Mutating an antibody Fv against Protein ApaG

Target, Protein ApaG: MANQNQNDIKISANAFYLPDQSDEDNDQYVFAYTIKITNLGATAVKLISRHWIITDSEGKVQEVRGVGVVGEQPELKPGESFEYTSGSSLETSVGTMRGTYQMQRADGSRFDATIPEFTLSVPRVLH

Starting Fv, numbered sequentially along each chain: VH: EVQLVQSGAEVKKPGASVKVSCKASGYNFTKSTIHWVRQAPGQGLEWIGGIIVSYNLPFYRRKFQGRVTMTADTSTSTVYMELSSLRSEDTAVYYCARLEKWFSGAFDYWGQGTLVTVSS VL: DVQVTQSPSSLSASVGDRVTITCRSSQSISDFNGNYYLSWYLHKPGKAPQLLIYEISKRESGVPDRFSGSGSGTDFTLTISSLQPEDFATYYCQQSEGDATTFGQGTKVEIK

Modelled complex:
């Protein structure tokens, strides 16, 4: 029986602050985030593109669209995972990221895999 | 002054591993990332991967995933790149380079290069 | 995958000539702030690459004014306004986004 659930793609995110890459005096707060993408479905899928929605604590919203992730369009067989780390910066010490990956099935049809919202936060705020 | 000093030339057989070192000086080692770029004879520059030194957190071009390991030793201000299962096409000059910011995109300082020759 | 293509692959020019090298990305990529991280390097045999231009158009410290960069979207150029004998080299563009980096295949500039 083929899986028909759009949630057949599991996505987890873990973010951390990079103080040595940041310029806090000029309101530049740099974060790294690691994404793990697991295909829980019965058929192979390919990541085509990404869409990010990034919101800072002042409510400023930025959108990023790009082909692939980290220069790649990985294909995931059933049960396979792909993990990557990338970067993001905010003008505030706290914010969020969310979005979608544009995925493609073997038959060429496309769907969005939802990236659950996660927080970007400086663990200790300097005054 | 910023310097990146690499270990010396290596000659290896197919199937072996090589470990190249890159010792940084003249700046706060934890304030940047170190990347590795190679150039095979007659070829252009090819990015291999890099490491966020303060977190000992590497990231690799997919082509090298599973064959490359990068580590950092903050006590000696040194980054290591180990490439395993060597093939003749891995013959190249290997450079370490500093990326001033982790995603600012510019390599402002480079090591002198390490020639790795893979031949039987 | 993101591909970065330079043209021409080689050229010959005389001292004093204006030289233009192009770099084309297979897709438009910017960071979440809309910034493009596109850089140019000079590489001579037996030496490490040397950074010339970063963030499309910013000259690295100590780089002569004759070097300039421009472009947007998928198309970028390096211009040498008046070629000098020391400019004989291979030039590389480099695009990065996040932790990913891609170099162009290089452009060899020969002085006649």

All structures and binding outcomes here are predicted rather than measured.

1. Modeling suggests that with L:F32H the binder retains the affinity of the starting Fv, our initial reference. (L: and H: mark the light and heavy chains; unprefixed residues are ApaG's.) In CDR-L1, phenylalanine rests against Ile54, Gln62 and Ser89, whereas histidine meets Ile54, Val64 and Ser88. A more polar ring seems acceptable, but a tie leaves the reference unchanged.

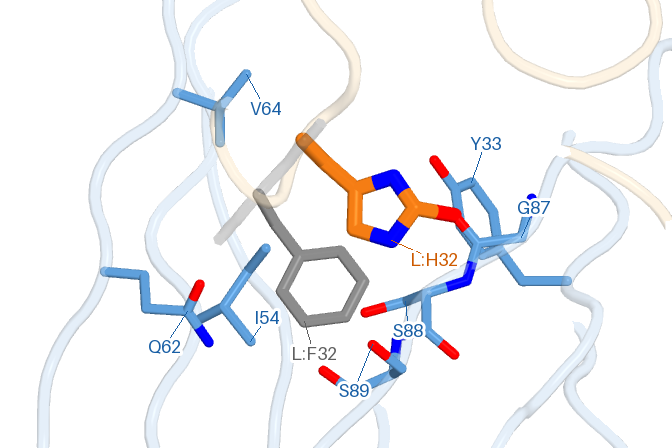
L:F32H with the old side chain gray, the new one orange, and target residues including Ile54, Val64 and Ser88 blue. Each close-up shows one of several predicted models, with close polar atoms joined by dashes; the text counts only contacts that most of the models share.

2. In the L:Q27K candidate, predicted recognition of ApaG is poorer than in the reference. This CDR-L1 glutamine lies against Val67. A charge may suit that nonpolar neighbor badly, though the mutant cannot be placed reliably enough to tell.

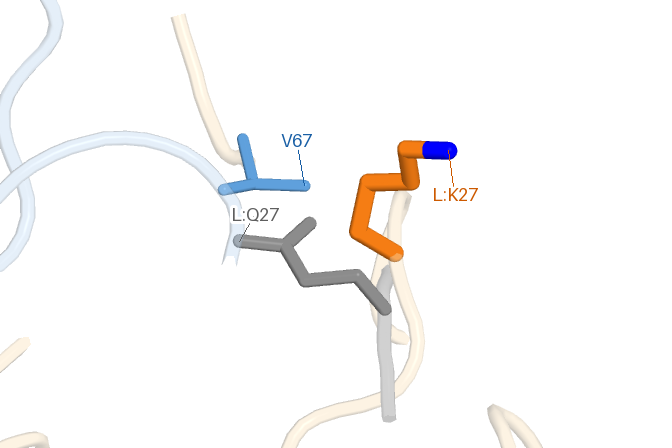
L:Q27K with target Val67.

3. Against ApaG, H:W102L + L:F32G is predicted to perform worse than the reference. The CDR-H3 tryptophan covers Leu18, Ala32, Ser86 and Gly87, while the CDR-L1 phenylalanine covers the Ile54 patch. Removing both rings plausibly costs packing, but the new binding geometry is uncertain and neither mutation is isolated.

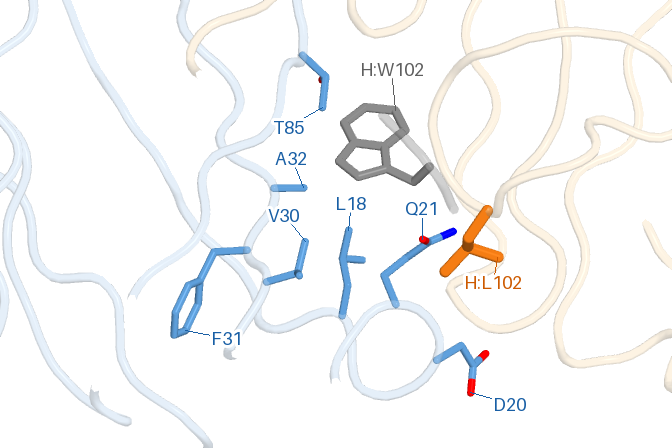
H:W102L with target residues including Leu18, Gln21 and Ala32.

4. H:W102Y + L:N33T: likely a poorer binder than the reference, by prediction. The CDR-H3 ring shrinks, and CDR-L1 loses an asparagine that only grazes Gln62 and Ser89. No dependable complex emerges to show which change matters.

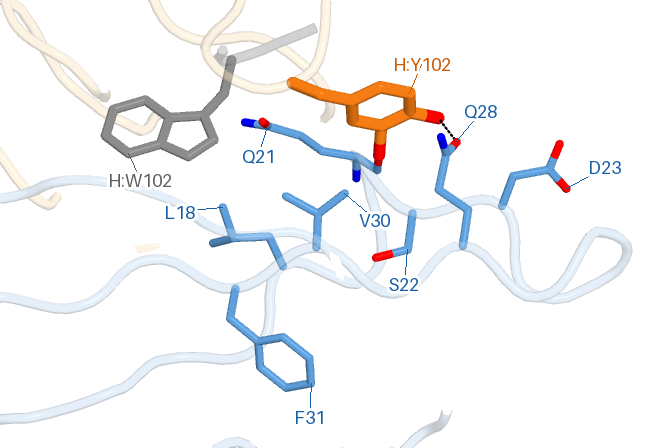
H:W102Y with target residues including Leu18, Gln21 and Val30.

5. Modeling suggests that with H:W102Y + H:F103N the binder retains its affinity. In CDR-H3, tyrosine preserves much of tryptophan's packing and hydrogen-bonds to the Ser86 backbone. Asparagine largely gives up phenylalanine's hold on Val30 and Gly87 to Ser89, so gain and loss may cancel. The reference stays.

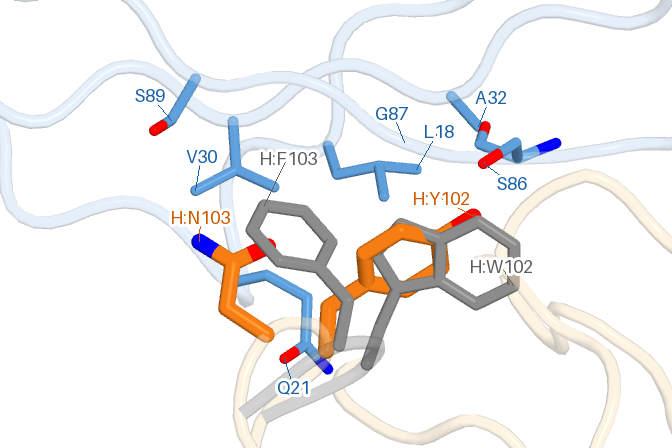
H:W102Y + H:F103N with target residues including Leu18, Val30, Ser86 and Ser89.

6. In the L:D31Y candidate, predicted recognition improves, making it the new reference. Neither side chain at this CDR-L1 position keeps steady contact with ApaG. Elsewhere, L:Asp99 gains packing and a hydrogen bond with Ser86, while H:Lys101 loses its bond to Gln28. The benefit appears indirect, and the contacts leave its cause open.

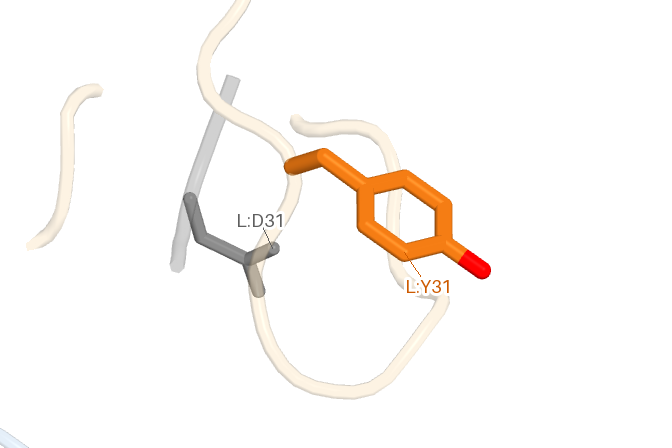
L:D31Y, with the old binder laid onto the new pose and no target residue close enough to draw.

7. The H:I52Q + L:N33S form is predicted to perform worse than the reference. The CDR-H2 isoleucine leans on Gln21 and the CDR-L1 asparagine brushes Ser89, but neither replacement holds a contact. The Fv shifts: H:Ser54 and H:Tyr55 let go of Asp20, and a new salt bridge from H:Arg62 to Glu80 apparently fails to compensate.

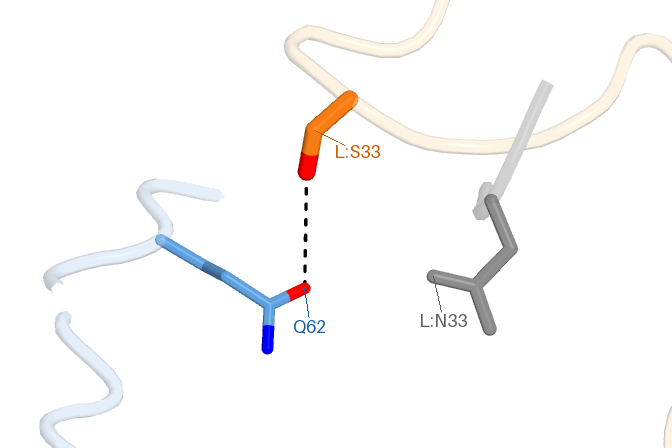
L:N33S with target Gln62, the old binder laid onto the new pose.

8. H:S32N + H:K101L: expected to bind far more poorly than the reference. The CDR-H1 serine skims Gln21, and the CDR-H3 lysine skims Gln21, Ser22, Asp23 and Gln28. Leucine could be a poor match for that polar, acidic edge, but with paired mutations and no trustworthy placement, this is conjecture.

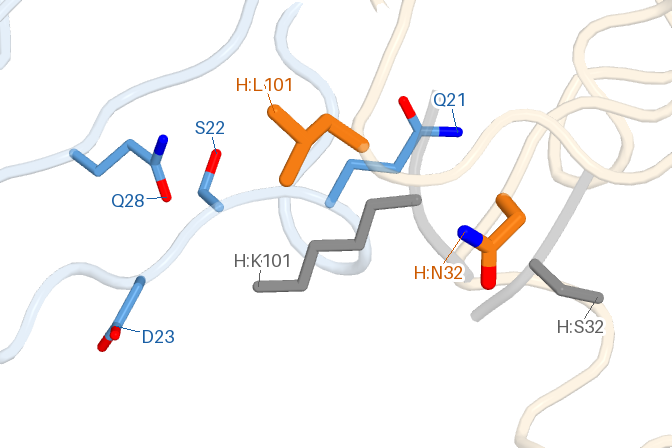
H:S32N + H:K101L with target Gln21, Ser22, Asp23 and Gln28.

9. Modeling suggests that affinity holds roughly steady with H:Y55I, which is not carried forward. In the reference, this CDR-H2 tyrosine lies along Leu18, Pro19 and Asp20, hydrogen-bonding to the Asp20 backbone. Isoleucine settles on Phe16 and Leu18 instead, so nonpolar packing seems able to substitute.

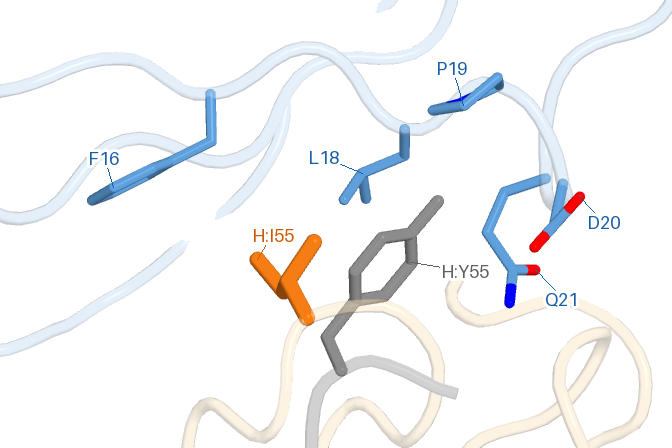
H:Y55I with target residues including Phe16, Leu18 and Asp20.

10. In the H:T33F + L:F32L candidate, predicted recognition is greatly improved, and both mutations join L:D31Y in the reference. In CDR-H1, threonine hardly reaches Gln21, whereas phenylalanine presses against Gln21 and Leu18. H:Tyr55 now meets Phe16 and bonds to the Tyr17 backbone. In CDR-L1, packing on Ser88 and Ser89 gives way to glancing contacts. Better coverage of hydrophobic Leu18 is an appealing explanation, although neither mutation is tested alone.

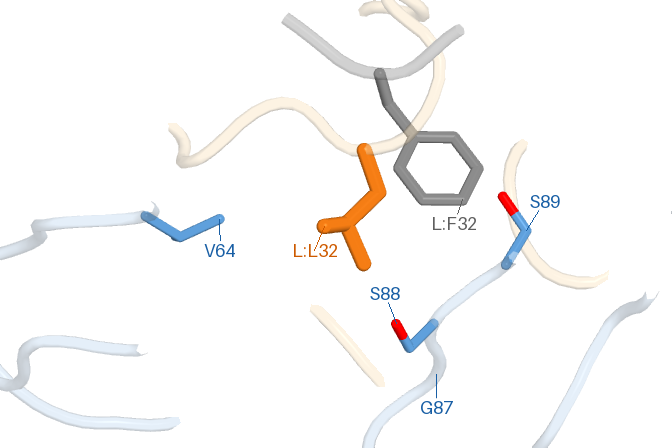
L:F32L with target Val64, Gly87, Ser88 and Ser89.

11. Against ApaG, H:L57P is predicted to perform far worse than the reference. The CDR-H2 leucine sits against Phe16, and proline loses that contact. Also gone are H:Phe33 on Leu18, H:Phe59 on Thr85 and the salt bridge from H:Arg61 to Glu72, suggesting that proline's constrained backbone unsettles the surrounding interface.

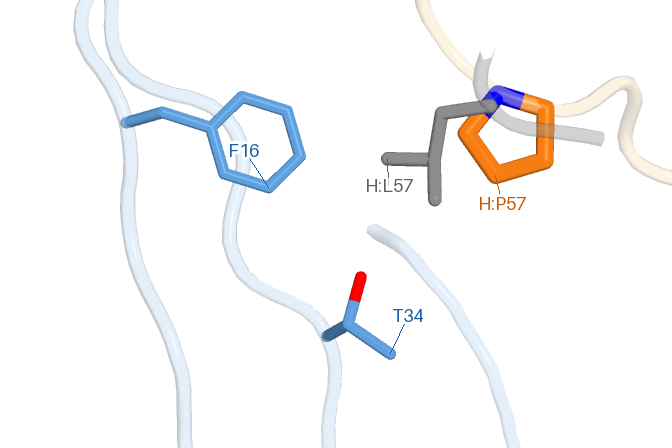
H:L57P with target Phe16 and Thr34.

12. H:K101N: likely a poorer binder than the reference, according to the model. Both residues merely brush Gln21 from CDR-H3, so direct contacts explain little. However, H:Lys31 loses its bond to Gln21, H:Arg61 its salt bridge and H:Phe103 its contact with Ser89. Lysine may help the loop sit properly.

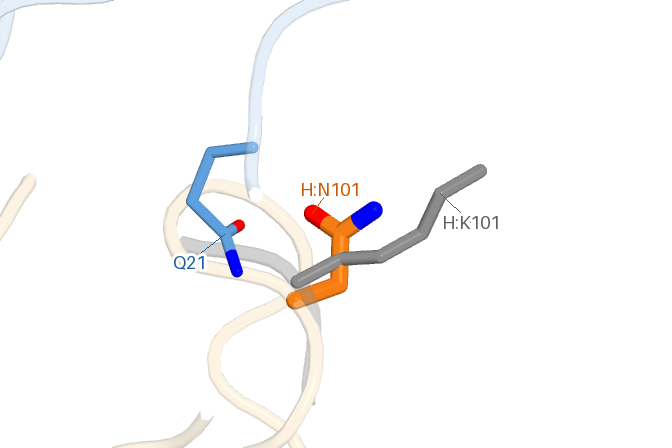
H:K101N with target Gln21.

13. Modeling suggests that with H:K31Y + H:Y55F the binder loses affinity. Packing survives, on Asp20 from CDR-H1 and on Phe16 and Leu18 from CDR-H2. But the H:Lys31 backbone bond to Gln21 disappears, and phenylalanine lacks the hydroxyl that bonds to the Tyr17 backbone. Either loss could contribute.

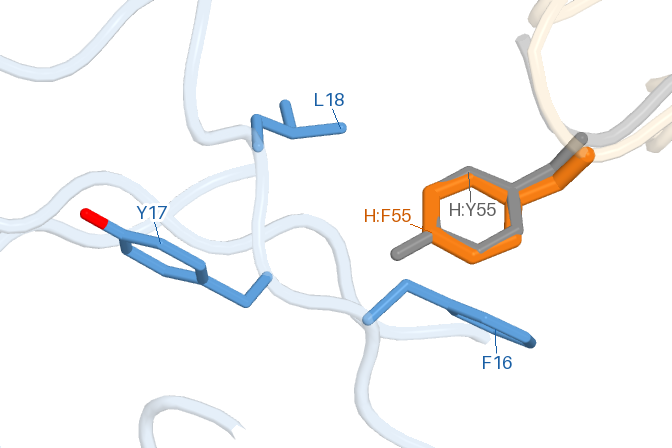
H:Y55F with target Phe16, Tyr17 and Leu18.

14. In the L:E97I candidate, predicted recognition is poorer than in the reference. This CDR-L3 glutamate forms a salt bridge with Arg50, hydrogen-bonds to the Gly71 backbone and rests on Val70. Isoleucine keeps only the Val70 contact, pointing to the carboxylate's value, though some heavy-chain contacts also lapse.

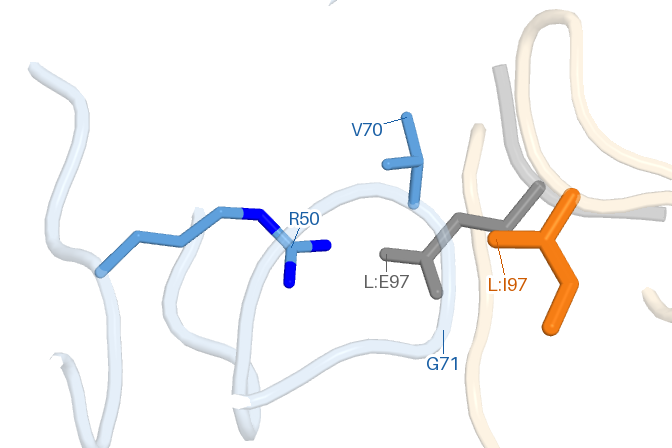
L:E97I with target Arg50, Val70 and Gly71.

15. The H:W102E + L:E97W form is predicted to perform far worse than the reference. A charge replaces the CDR-H3 ring lying over Ser86 and Gly87, and a bulky ring replaces Arg50's CDR-L3 partner. Both look chemically mismatched, but the resulting complex is too uncertain to interpret.

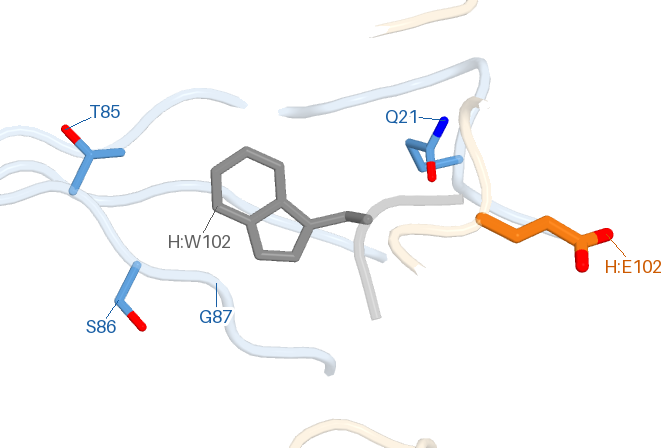
H:W102E laid onto the earlier design's pose, with target Gln21, Thr85, Ser86 and Gly87.

16. L:D99F: expected to bind on par with the reference, which stays. The CDR-L3 aspartate touches Thr85 and hydrogen-bonds with its backbone. Phenylalanine drops those bonds but spreads over Ala32, Thr85 and Ser86, apparently a fair exchange of polar bonding for packing.

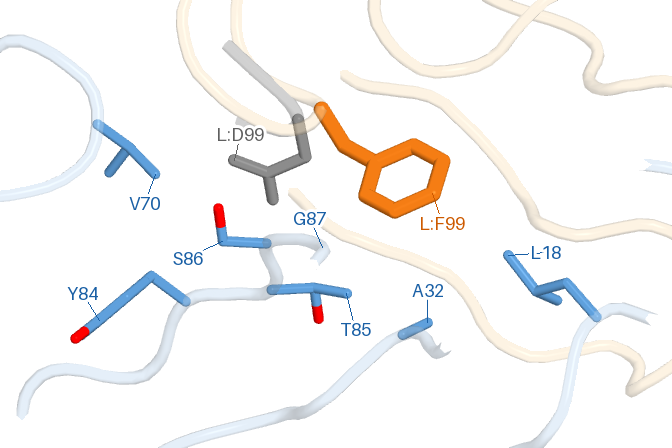
L:D99F with target residues including Ala32, Thr85 and Ser86.

17. Modeling suggests that with H:K101H + H:F103T the binder loses much of its affinity. Histidine, like lysine, only grazes Gln21, while threonine abandons the packing on Val30 and Gly87 to Ser89. Since candidate 5 tolerates losing this CDR-H3 ring in another background, and candidate 12 suffers from replacing the lysine alone, the missing ring may be only part of the cause.

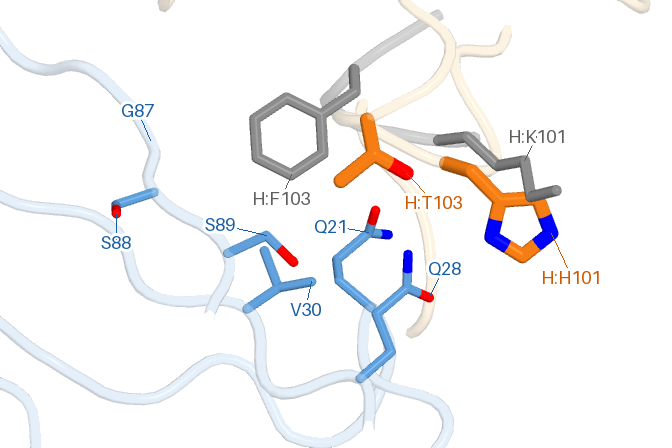
H:K101H + H:F103T with target residues including Gln21, Gln28, Val30 and Ser89.

The best design is candidate 10, carrying H:T33F + L:D31Y + L:F32L, with a confidently modeled interface and far better predicted binding than the start: VH: EVQLVQSGAEVKKPGASVKVSCKASGYNFTKSFIHWVRQAPGQGLEWIGGIIVSYNLPFYRRKFQGRVTMTADTSTSTVYMELSSLRSEDTAVYYCARLEKWFSGAFDYWGQGTLVTVSS VL: DVQVTQSPSSLSASVGDRVTITCRSSQSISYLNGNYYLSWYLHKPGKAPQLLIYEISKRESGVPDRFSGSGSGTDFTLTISSLQPEDFATYYCQQSEGDATTFGQGTKVEIK

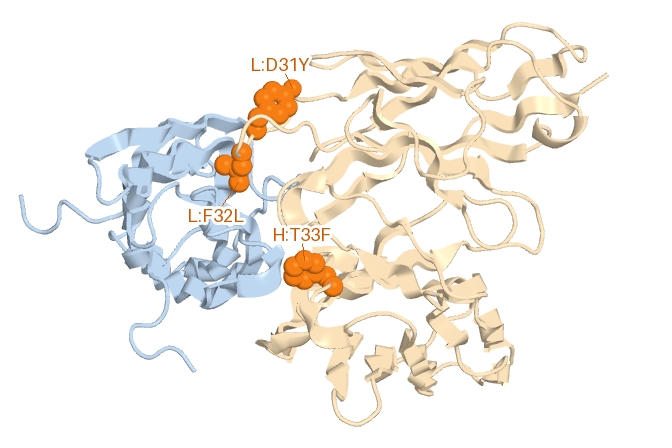
The final complex, with ApaG pale blue, the Fv pale orange and side chains that differ from the start as orange spheres.

The predictions favor hydrophobic cover for ApaG's Phe16 and Leu18, supplied by H:Phe33, H:Leu57 and H:Tyr55, where isoleucine also serves in an earlier background. Along Ser86 to Ser89, H:Trp102 and H:Phe103 carry the packing, with tyrosine and asparagine tolerated there as a pair. Among polar residues, the models prefer acidic L:Glu97 opposite Arg50 and H:Lys101 near Gln21, despite the lysine's faint contact. The salt bridge from framework H:Arg61 to Glu72 also looks worth preserving, as several poorer candidates lose it.

In CDR-L1, the predictions favor L:Tyr31 even without direct contact, while the gain with L:Leu32 cannot be separated from that with H:Phe33. They argue against proline in place of H:Leu57, lysine in place of L:Gln27, and replacing L:Glu97 or H:Lys101. Nonaromatic replacements for H:Trp102 also look unfavorable, although that evidence comes only from paired mutations.